Substitutions in a minibinder designed against ribosomal protein uS9

The starting design is an 87-residue minibinder with an aspartate-rich tail and three helices, modelled with its first and third helices lying against bacterial small ribosomal subunit protein uS9. Every structure and reported effect comes from computational prediction, not measurement.

Target sequence: MAATNTNYGTGRRKSAVARVWIQPGEGKITINGREFAHYLGRPVLEILVKSPLVHLGMEGRWDVKATTKGGGITGQAGAIKLGISRALVEYDETLRKELRAGGFLTRDPRIKERKKYGRKKARRGFQFVKR

Starting binder sequence: GDDDDDDDDLTFNLIMELQGEADELEELYEKYKKRGDVEEFREEARELFEEIFREYGFTKKTARLLAKELAEVQAKELEERVRRREQ

Predicted starting complex, target first:
Amino acid sequence: MAATNTNYGTGRRKSAVARVWIQPGEGKITINGREFAHYLGRPVLEILVKSPLVHLGMEGRWDVKATTKGGGITGQAGAIKLGISRALVEYDETLRKELRAGGFLTRDPRIKERKKYGRKKARRGFQFVKR
Amino acid sequence: GDDDDDDDDLTFNLIMELQGEADELEELYEKYKKRGDVEEFREEARELFEEIFREYGFTKKTARLLAKELAEVQAKELEERVRRREQ
């Protein structure tokens, strides 16, 4: 129907600010008037933006509209992620606990060690080649 | 203090690690394509992405779901890129 089925949230990351509206739908996501995959340009950012919905098992049940300003594209993706999470809590406060448990409403815990070492060496391949 | 920028740093590092892994997938995809094992490519990509998501605080269930979707989207883009190169 009209905007009465719309829930709203804002998100912020570095210099980026996002305003997010959600409503029941089929999973359409637009950012600044453009389809979100075309706007973001990278699958990694697409998945980041969708992650609150994936976490709740609600992917494909919500349409999302976002507008952003400021920051770079990675900051905007993070801002939209937070805005989606806050809009979902506005829709249904009982989602707050599950979203918080997934790290979507609070600062993610700091990785105790930085993941800049060695991971690429694990793909050198002689032991990981199967078949 | 409170490291609000650390939340930004963790998200940025996640993005960079996922993107770094994705950038290396084209060579892996081509190896699997030559062997006719594209489904194994998707499974391996999912495992690699899932490990990254889990190290960044996602739950086991969510990490698996996000990694599966990312691997599928990445595989589709690699298939299209390779197809265009052959034209």

In binder helix 1, Ile15 rests on target Leu45, Leu48 and Thr74. In helix 3, Leu66, Leu70 and Val73 cover a largely nonpolar stretch of the target between Pro43 and Val54, while Phe58, in the preceding loop, meets target Phe104. Binder Glu51 and Glu55 in helix 2 form salt bridges with target Arg119, and the tail pairs with target Arg13 and Arg107. Each candidate is made from the best design so far, called the parent sequence.

The first candidate carries L10R, T11D and Q19E, and is predicted to bind better than the starting design. In a shifted pose, binder Asp11 forms salt bridges with target Arg13 and Lys81, where threonine only rested against Arg13. Binder Glu19 pairs with target Arg42, which glutamine hardly reached. Binder Arg10 trades leucine's contacts with target Asp108 and Arg110 for Pro109, and lies near the like-charged Lys81. The new charge pairs plausibly outweigh that repulsion. This candidate becomes the parent sequence.

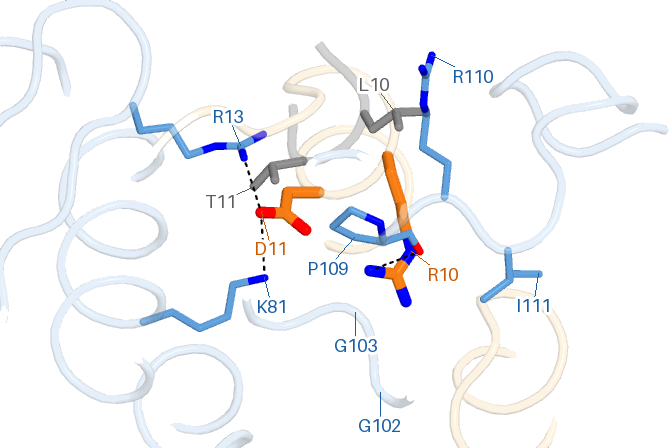
L10R and T11D near target Arg13, Lys81 and Pro109, with old side chains gray, new ones orange and target residues blue. Only one of the repeated predictions is pictured each time, with dashes for its possible hydrogen bonds; the text follows the consensus of the predictions, so the two can differ.

After D11T, F58Y and V73A, the binder shows a large predicted loss in affinity. Restoring threonine removes the salt bridges to target Arg13 and Lys81, and the short binder Ala73 only grazes target Pro43. Binder Tyr58 stays on target Phe104 and adds a hydrogen bond to Lys81, apparently too little to compensate. The parent sequence is kept.

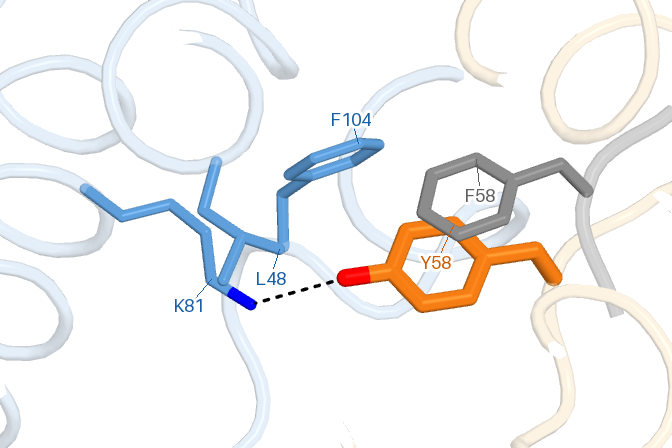
F58Y beside target Leu48, Lys81 and Phe104.

For the F12L, I15N and F58I candidate, predicted affinity falls sharply. Binder Ile15 sits among target Val44, Leu45, Leu48 and Thr74 in the parent sequence, whereas Asn15 only brushes Thr74 and the binder adopts a different pose. Binder Ile58 still meets target Phe104, and position 12 has no stable contact either way. A polar amide on a hydrophobic patch is the likeliest cause.

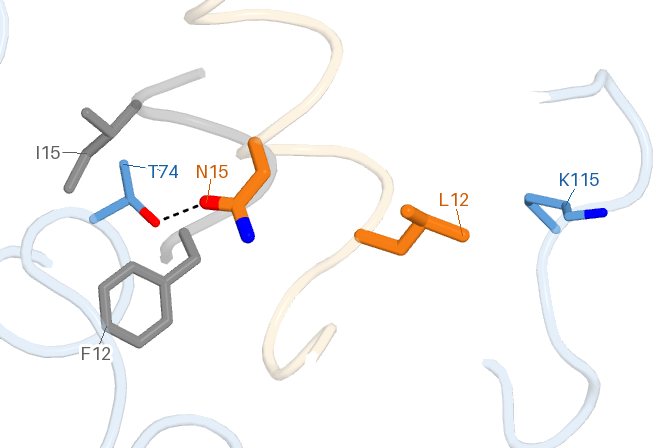
I15N and F12L with target Thr74 and Lys115, the old binder overlaid on the new pose.

Relative to the parent sequence, the candidate with D8E, D9I and Y56F is expected to bind far worse. Binder residue 8 gives up its salt bridge with target Lys14 and leans on Arg13 instead. Binder residues 9 and 56 lose faint contacts with target Arg13 and Ile111, respectively. These modest changes do not readily explain so large a drop.

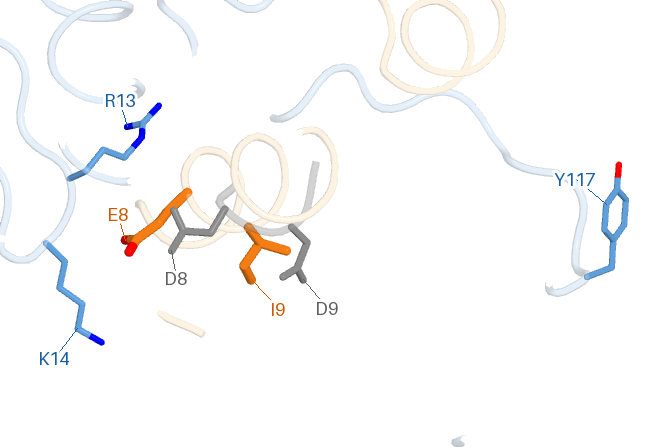
D8E and D9I near target Arg13, Lys14 and Tyr117.

D6F, D9F and L70M together bring a large loss in computed affinity. Binder Phe6 lies against target Arg110, replacing aspartate's salt bridge with Arg13, and binder Phe9 finds no lasting partner. Binder Met70 keeps target Val44 and Ile47 but loses Pro43. Both the removal of negative charge near a basic surface and the reduced packing may contribute.

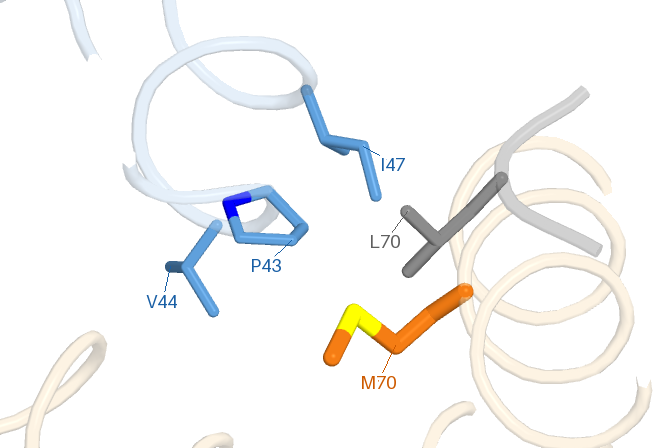
L70M against target Pro43, Val44 and Ile47.

For the D8E, E44A and E69Q candidate, predicted affinity stays about level. Binder Glu69 pairs with target Lys50 but also sits near the acidic Glu59, and the neutral glutamine hydrogen bonds to both. Binder Glu8 again trades target Lys14 for Arg13, position 44 of the binder stays out of contact, and binder Glu21 gains a salt bridge with target Arg124. Gains and losses may cancel, and D8E appears tolerable in this setting. The parent sequence is unchanged.

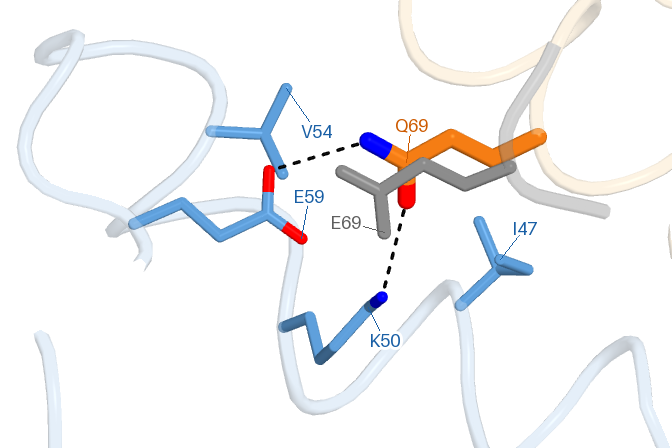
E69Q among target Ile47, Lys50, Val54 and Glu59.

With E17G, T62L and Q74M, the design is predicted to bind far worse than the parent sequence. No reliable pose emerges, so only the old contacts offer clues. Binder Thr62 hydrogen bonds to target His55, which a leucine side chain cannot do. Binder Glu17 and Gln74 make only marginal contact, although glycine could destabilize helix 1.

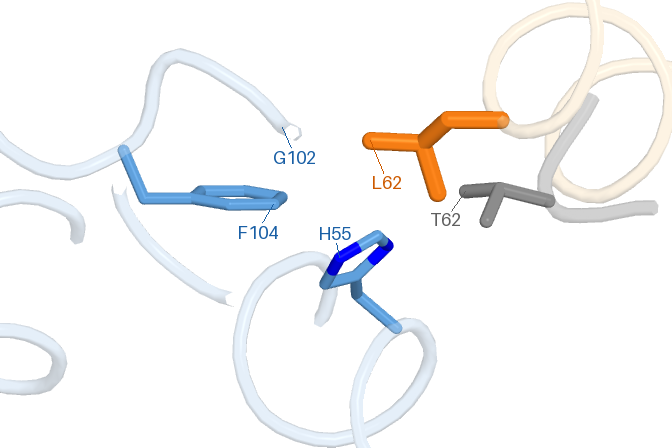
T62L near target His55, Gly102 and Phe104.

After D6F, D8K and E55M, the binder shows a loss in modelled affinity. Each substitution removes an acidic side chain and its salt bridge: binder Asp6 with target Arg13, Asp8 with target Lys14, and Glu55 with target Arg119. The replacements make little or no contact, which suggests that these basic regions are better served by acidic partners.

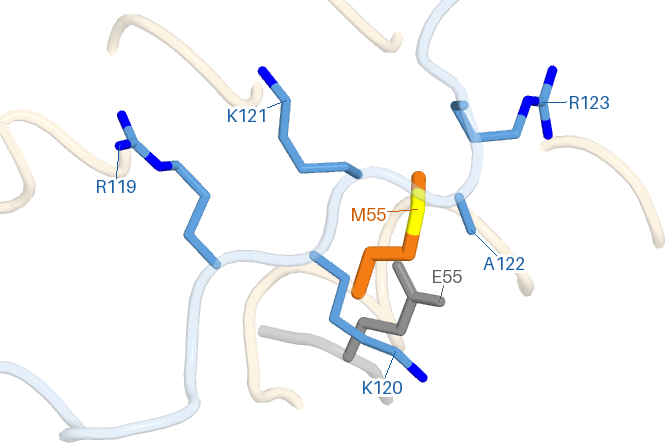
E55M beside target Arg119, Lys120 and Lys121.

For the D7Y, E19P and E55H candidate, computed affinity falls steeply. Salt bridges from binder positions 7, 19 and 55 to target Arg110, Arg42 and Arg119, respectively, all disappear, leaving glancing contacts at most. Proline also lacks the backbone hydrogen bond donor that a helix needs, so it may distort helix 1 near binder Ile15.

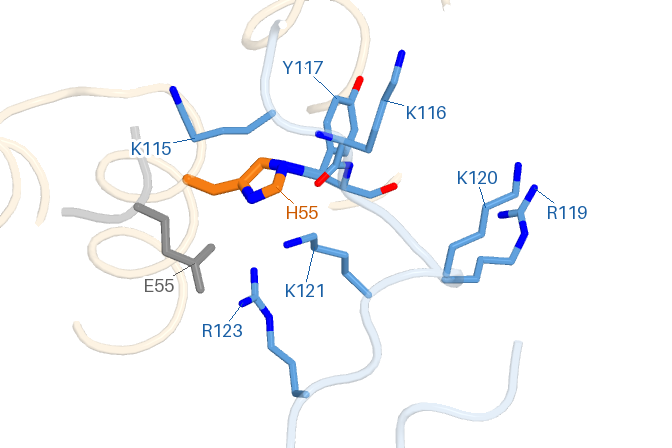
E55H with target Lys115, Arg119 and neighboring residues.

The candidate carrying D9E, E27F and L70Q is expected to bind far worse than the parent sequence, and cannot be placed on the target with confidence. Of the replaced binder residues, only Leu70 is well engaged, covering target Pro43, Val44 and Ile47. A polar glutamine on that nonpolar surface is therefore the leading suspect, though its effect is not isolated.

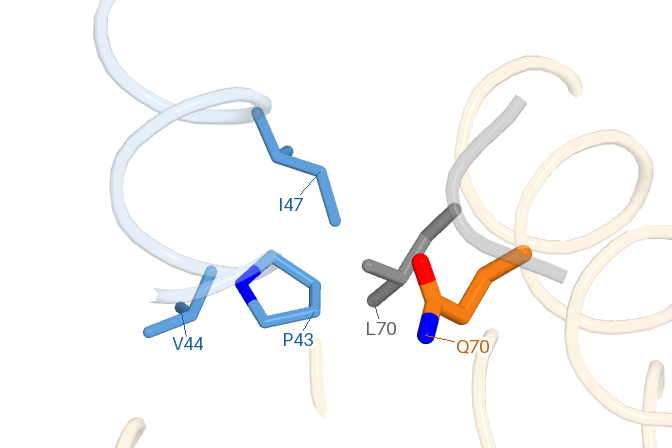
L70Q with target Pro43, Val44 and Ile47.

G1Q, L66Y and Q74M produce a large predicted loss in affinity, again without a dependable pose. In the parent sequence, binder Leu66 fits against target Ile47, Ser51 and Val54, where a bulkier tyrosine may not find room. Binder Gly1 has no stable contact. Q74M also appears in an earlier candidate that could not be placed, so it may share responsibility.

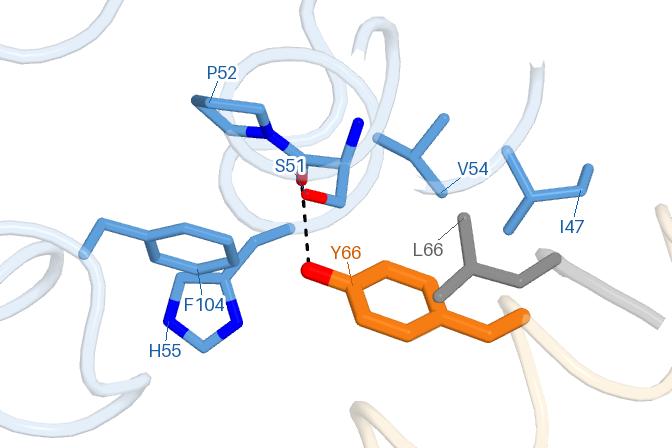
L66Y among target Ile47, Ser51, Val54 and His55.

For the D3E, E19H and E77Q candidate, modelled affinity drops markedly. Binder His19 still lies against target Arg42 and Val44, but glutamate's salt bridge is gone. Binder residue 3 remains free, Gln77 settles on target Pro43, and binder Leu25 and Leu28 reach target Phe128. The drop despite this extra packing suggests that the charge at position 19 matters.

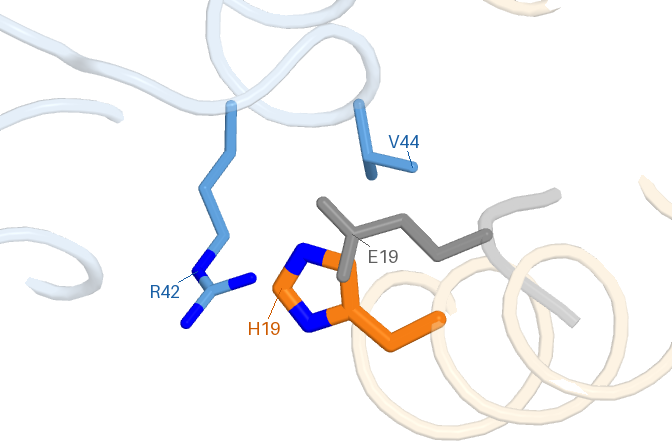
E19H beside target Arg42 and Val44.

Relative to the parent sequence, the D5L, E24L and L70F candidate is predicted to bind worse. Binder Phe70 covers target Pro43, Val44 and Ile47 as leucine does, binder Leu24 gains target Arg124, and binder Leu5 stays unengaged. The shifted pose even adds contacts with target Gly72 and Phe128. The contacts do not explain the loss, though the aromatic ring may fit less well than leucine.

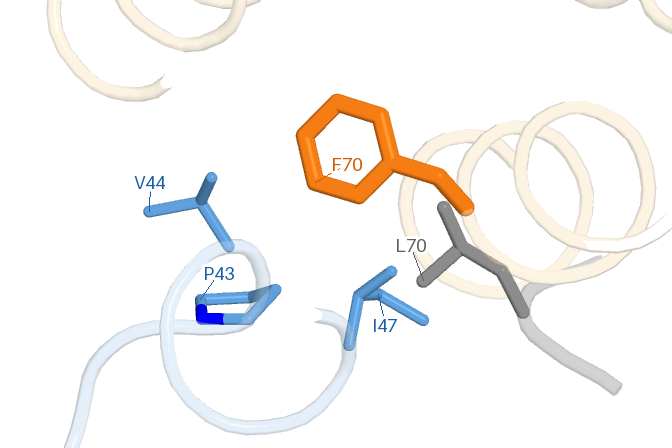
L70F against target Pro43, Val44 and Ile47.

After L65K, E69Q and Q74E, the binder shows a predicted gain in affinity. Binder Gln69 again hydrogen bonds to target Lys50 and Glu59, giving up a salt bridge but removing a like-charge pairing. Binder Lys65 keeps leucine's contact with target Val54, Glu74 rests more fully on target Pro43, and binder Asp11 now meets target Leu48. Because E69Q also occurs in a candidate that stays level, the gain can be assigned only to the combination. This candidate becomes the parent sequence.

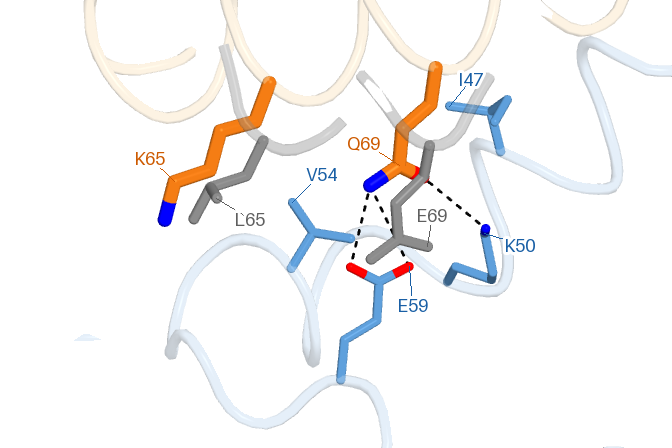
E69Q and L65K near target Lys50, Val54 and Glu59.

For the R10F, Y56V and E77Y candidate, predicted affinity falls far below that of the new parent sequence, and the pose is uncertain. Before substitution, binder Arg10 hydrogen bonds to the backbone of target Gly103, and both it and binder Tyr56 rest on target Ile111. A phenylalanine side chain cannot make that bond, and valine may be too short to reach. Binder Glu77 only skims target Pro43.

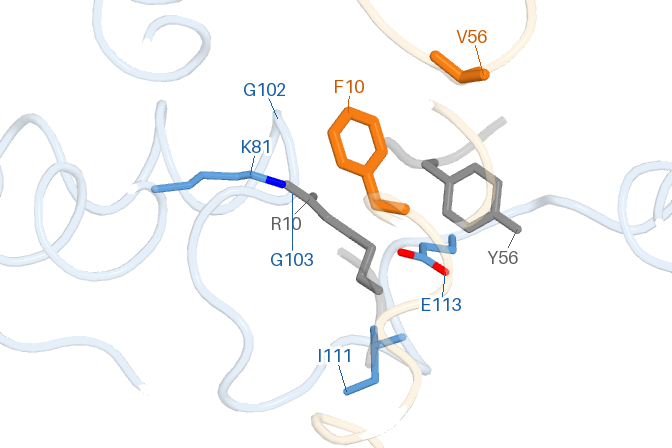
R10F and Y56V near target Lys81, Gly103 and Ile111.

With E40L, E51K and Q69S, the design is expected to bind far worse than the parent sequence. Charge reversal at binder position 51 removes a salt bridge with target Arg119, and binder Ser69 seems too short to hydrogen bond to target Lys50 and Glu59. Binder position 40 remains off the interface, while Asp8 loses a backbone hydrogen bond to target Arg13. Any of these polar losses could contribute.

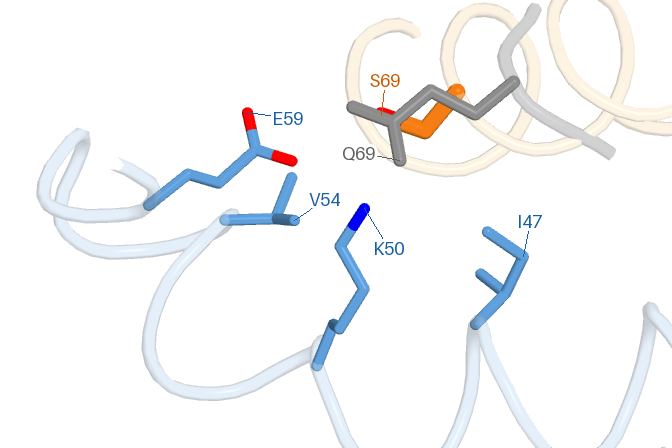
Q69S among target Ile47, Lys50, Val54 and Glu59.

After D4E, L25R and F58N, the binder shows a large loss in computed affinity. Binder Asn58 scarcely reaches target Phe104, so lost aromatic packing is a plausible cause. Binder Glu4 makes no lasting contact, and Arg25 only grazes target Phe126. As the pose shifts, binder Leu28 gains target Phe126, but binder Asp8 loses its backbone bond to target Arg13 and binder Glu74 leaves target Pro43. The parent sequence is retained.

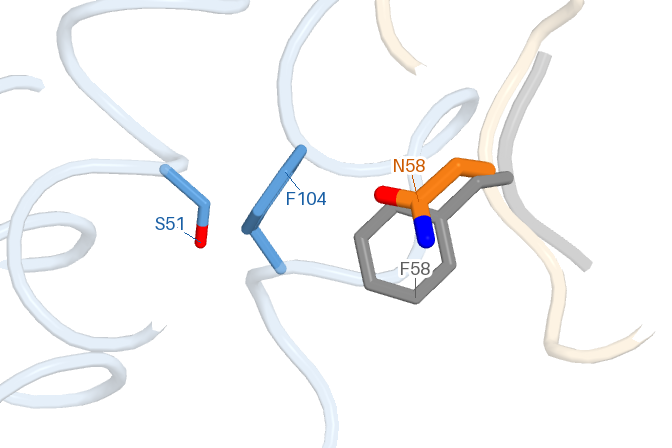
F58N beside target Ser51 and Phe104.

The best design overall carries L10R, T11D, Q19E, L65K, E69Q and Q74E. It is predicted to bind better than the starting design, with a confidently modelled interface.

Final binder sequence: GDDDDDDDDRDFNLIMELEGEADELEELYEKYKKRGDVEEFREEARELFEEIFREYGFTKKTARKLAKQLAEVEAKELEERVRRREQ

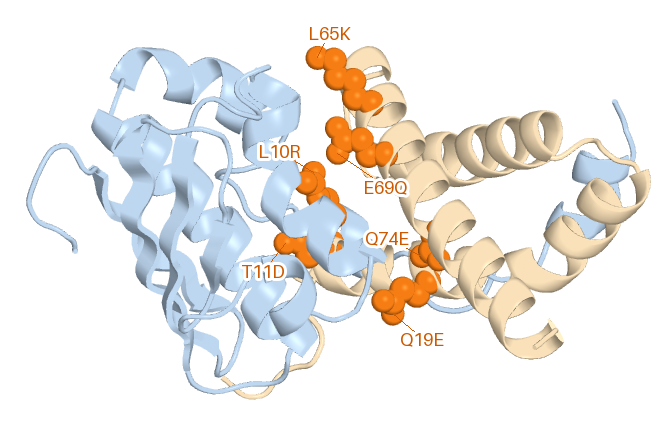
The final complex, with the target pale blue, the binder pale orange and side chains that differ from the start as orange spheres.

Because every candidate combines substitutions, the preferences of single positions are inferred. The predictions favor a hydrophobic center: binder Ile15 on target Val44, Leu45, Leu48 and Thr74, binder Leu66, Leu70 and Val73 along the target stretch from Pro43 to Val54, and binder Phe58 on target Phe104. Around it they favor acidic binder residues facing basic target ones, namely Asp11 with Lys81, Glu19 with Arg42, and Glu51 and Glu55 with Arg119. Hydrogen bonds complete the interface, from binder Thr62 to target His55, binder Arg10 to target Gly103, and a neutral binder Gln69 between the opposite charges of target Lys50 and Glu59. The predictions disfavor polar or bulkier replacements in the center, removal or reversal of the paired negative charges, and glycine or proline within helix 1. Added hydrophobic contacts at the periphery do not appear to make up for disturbing these positions.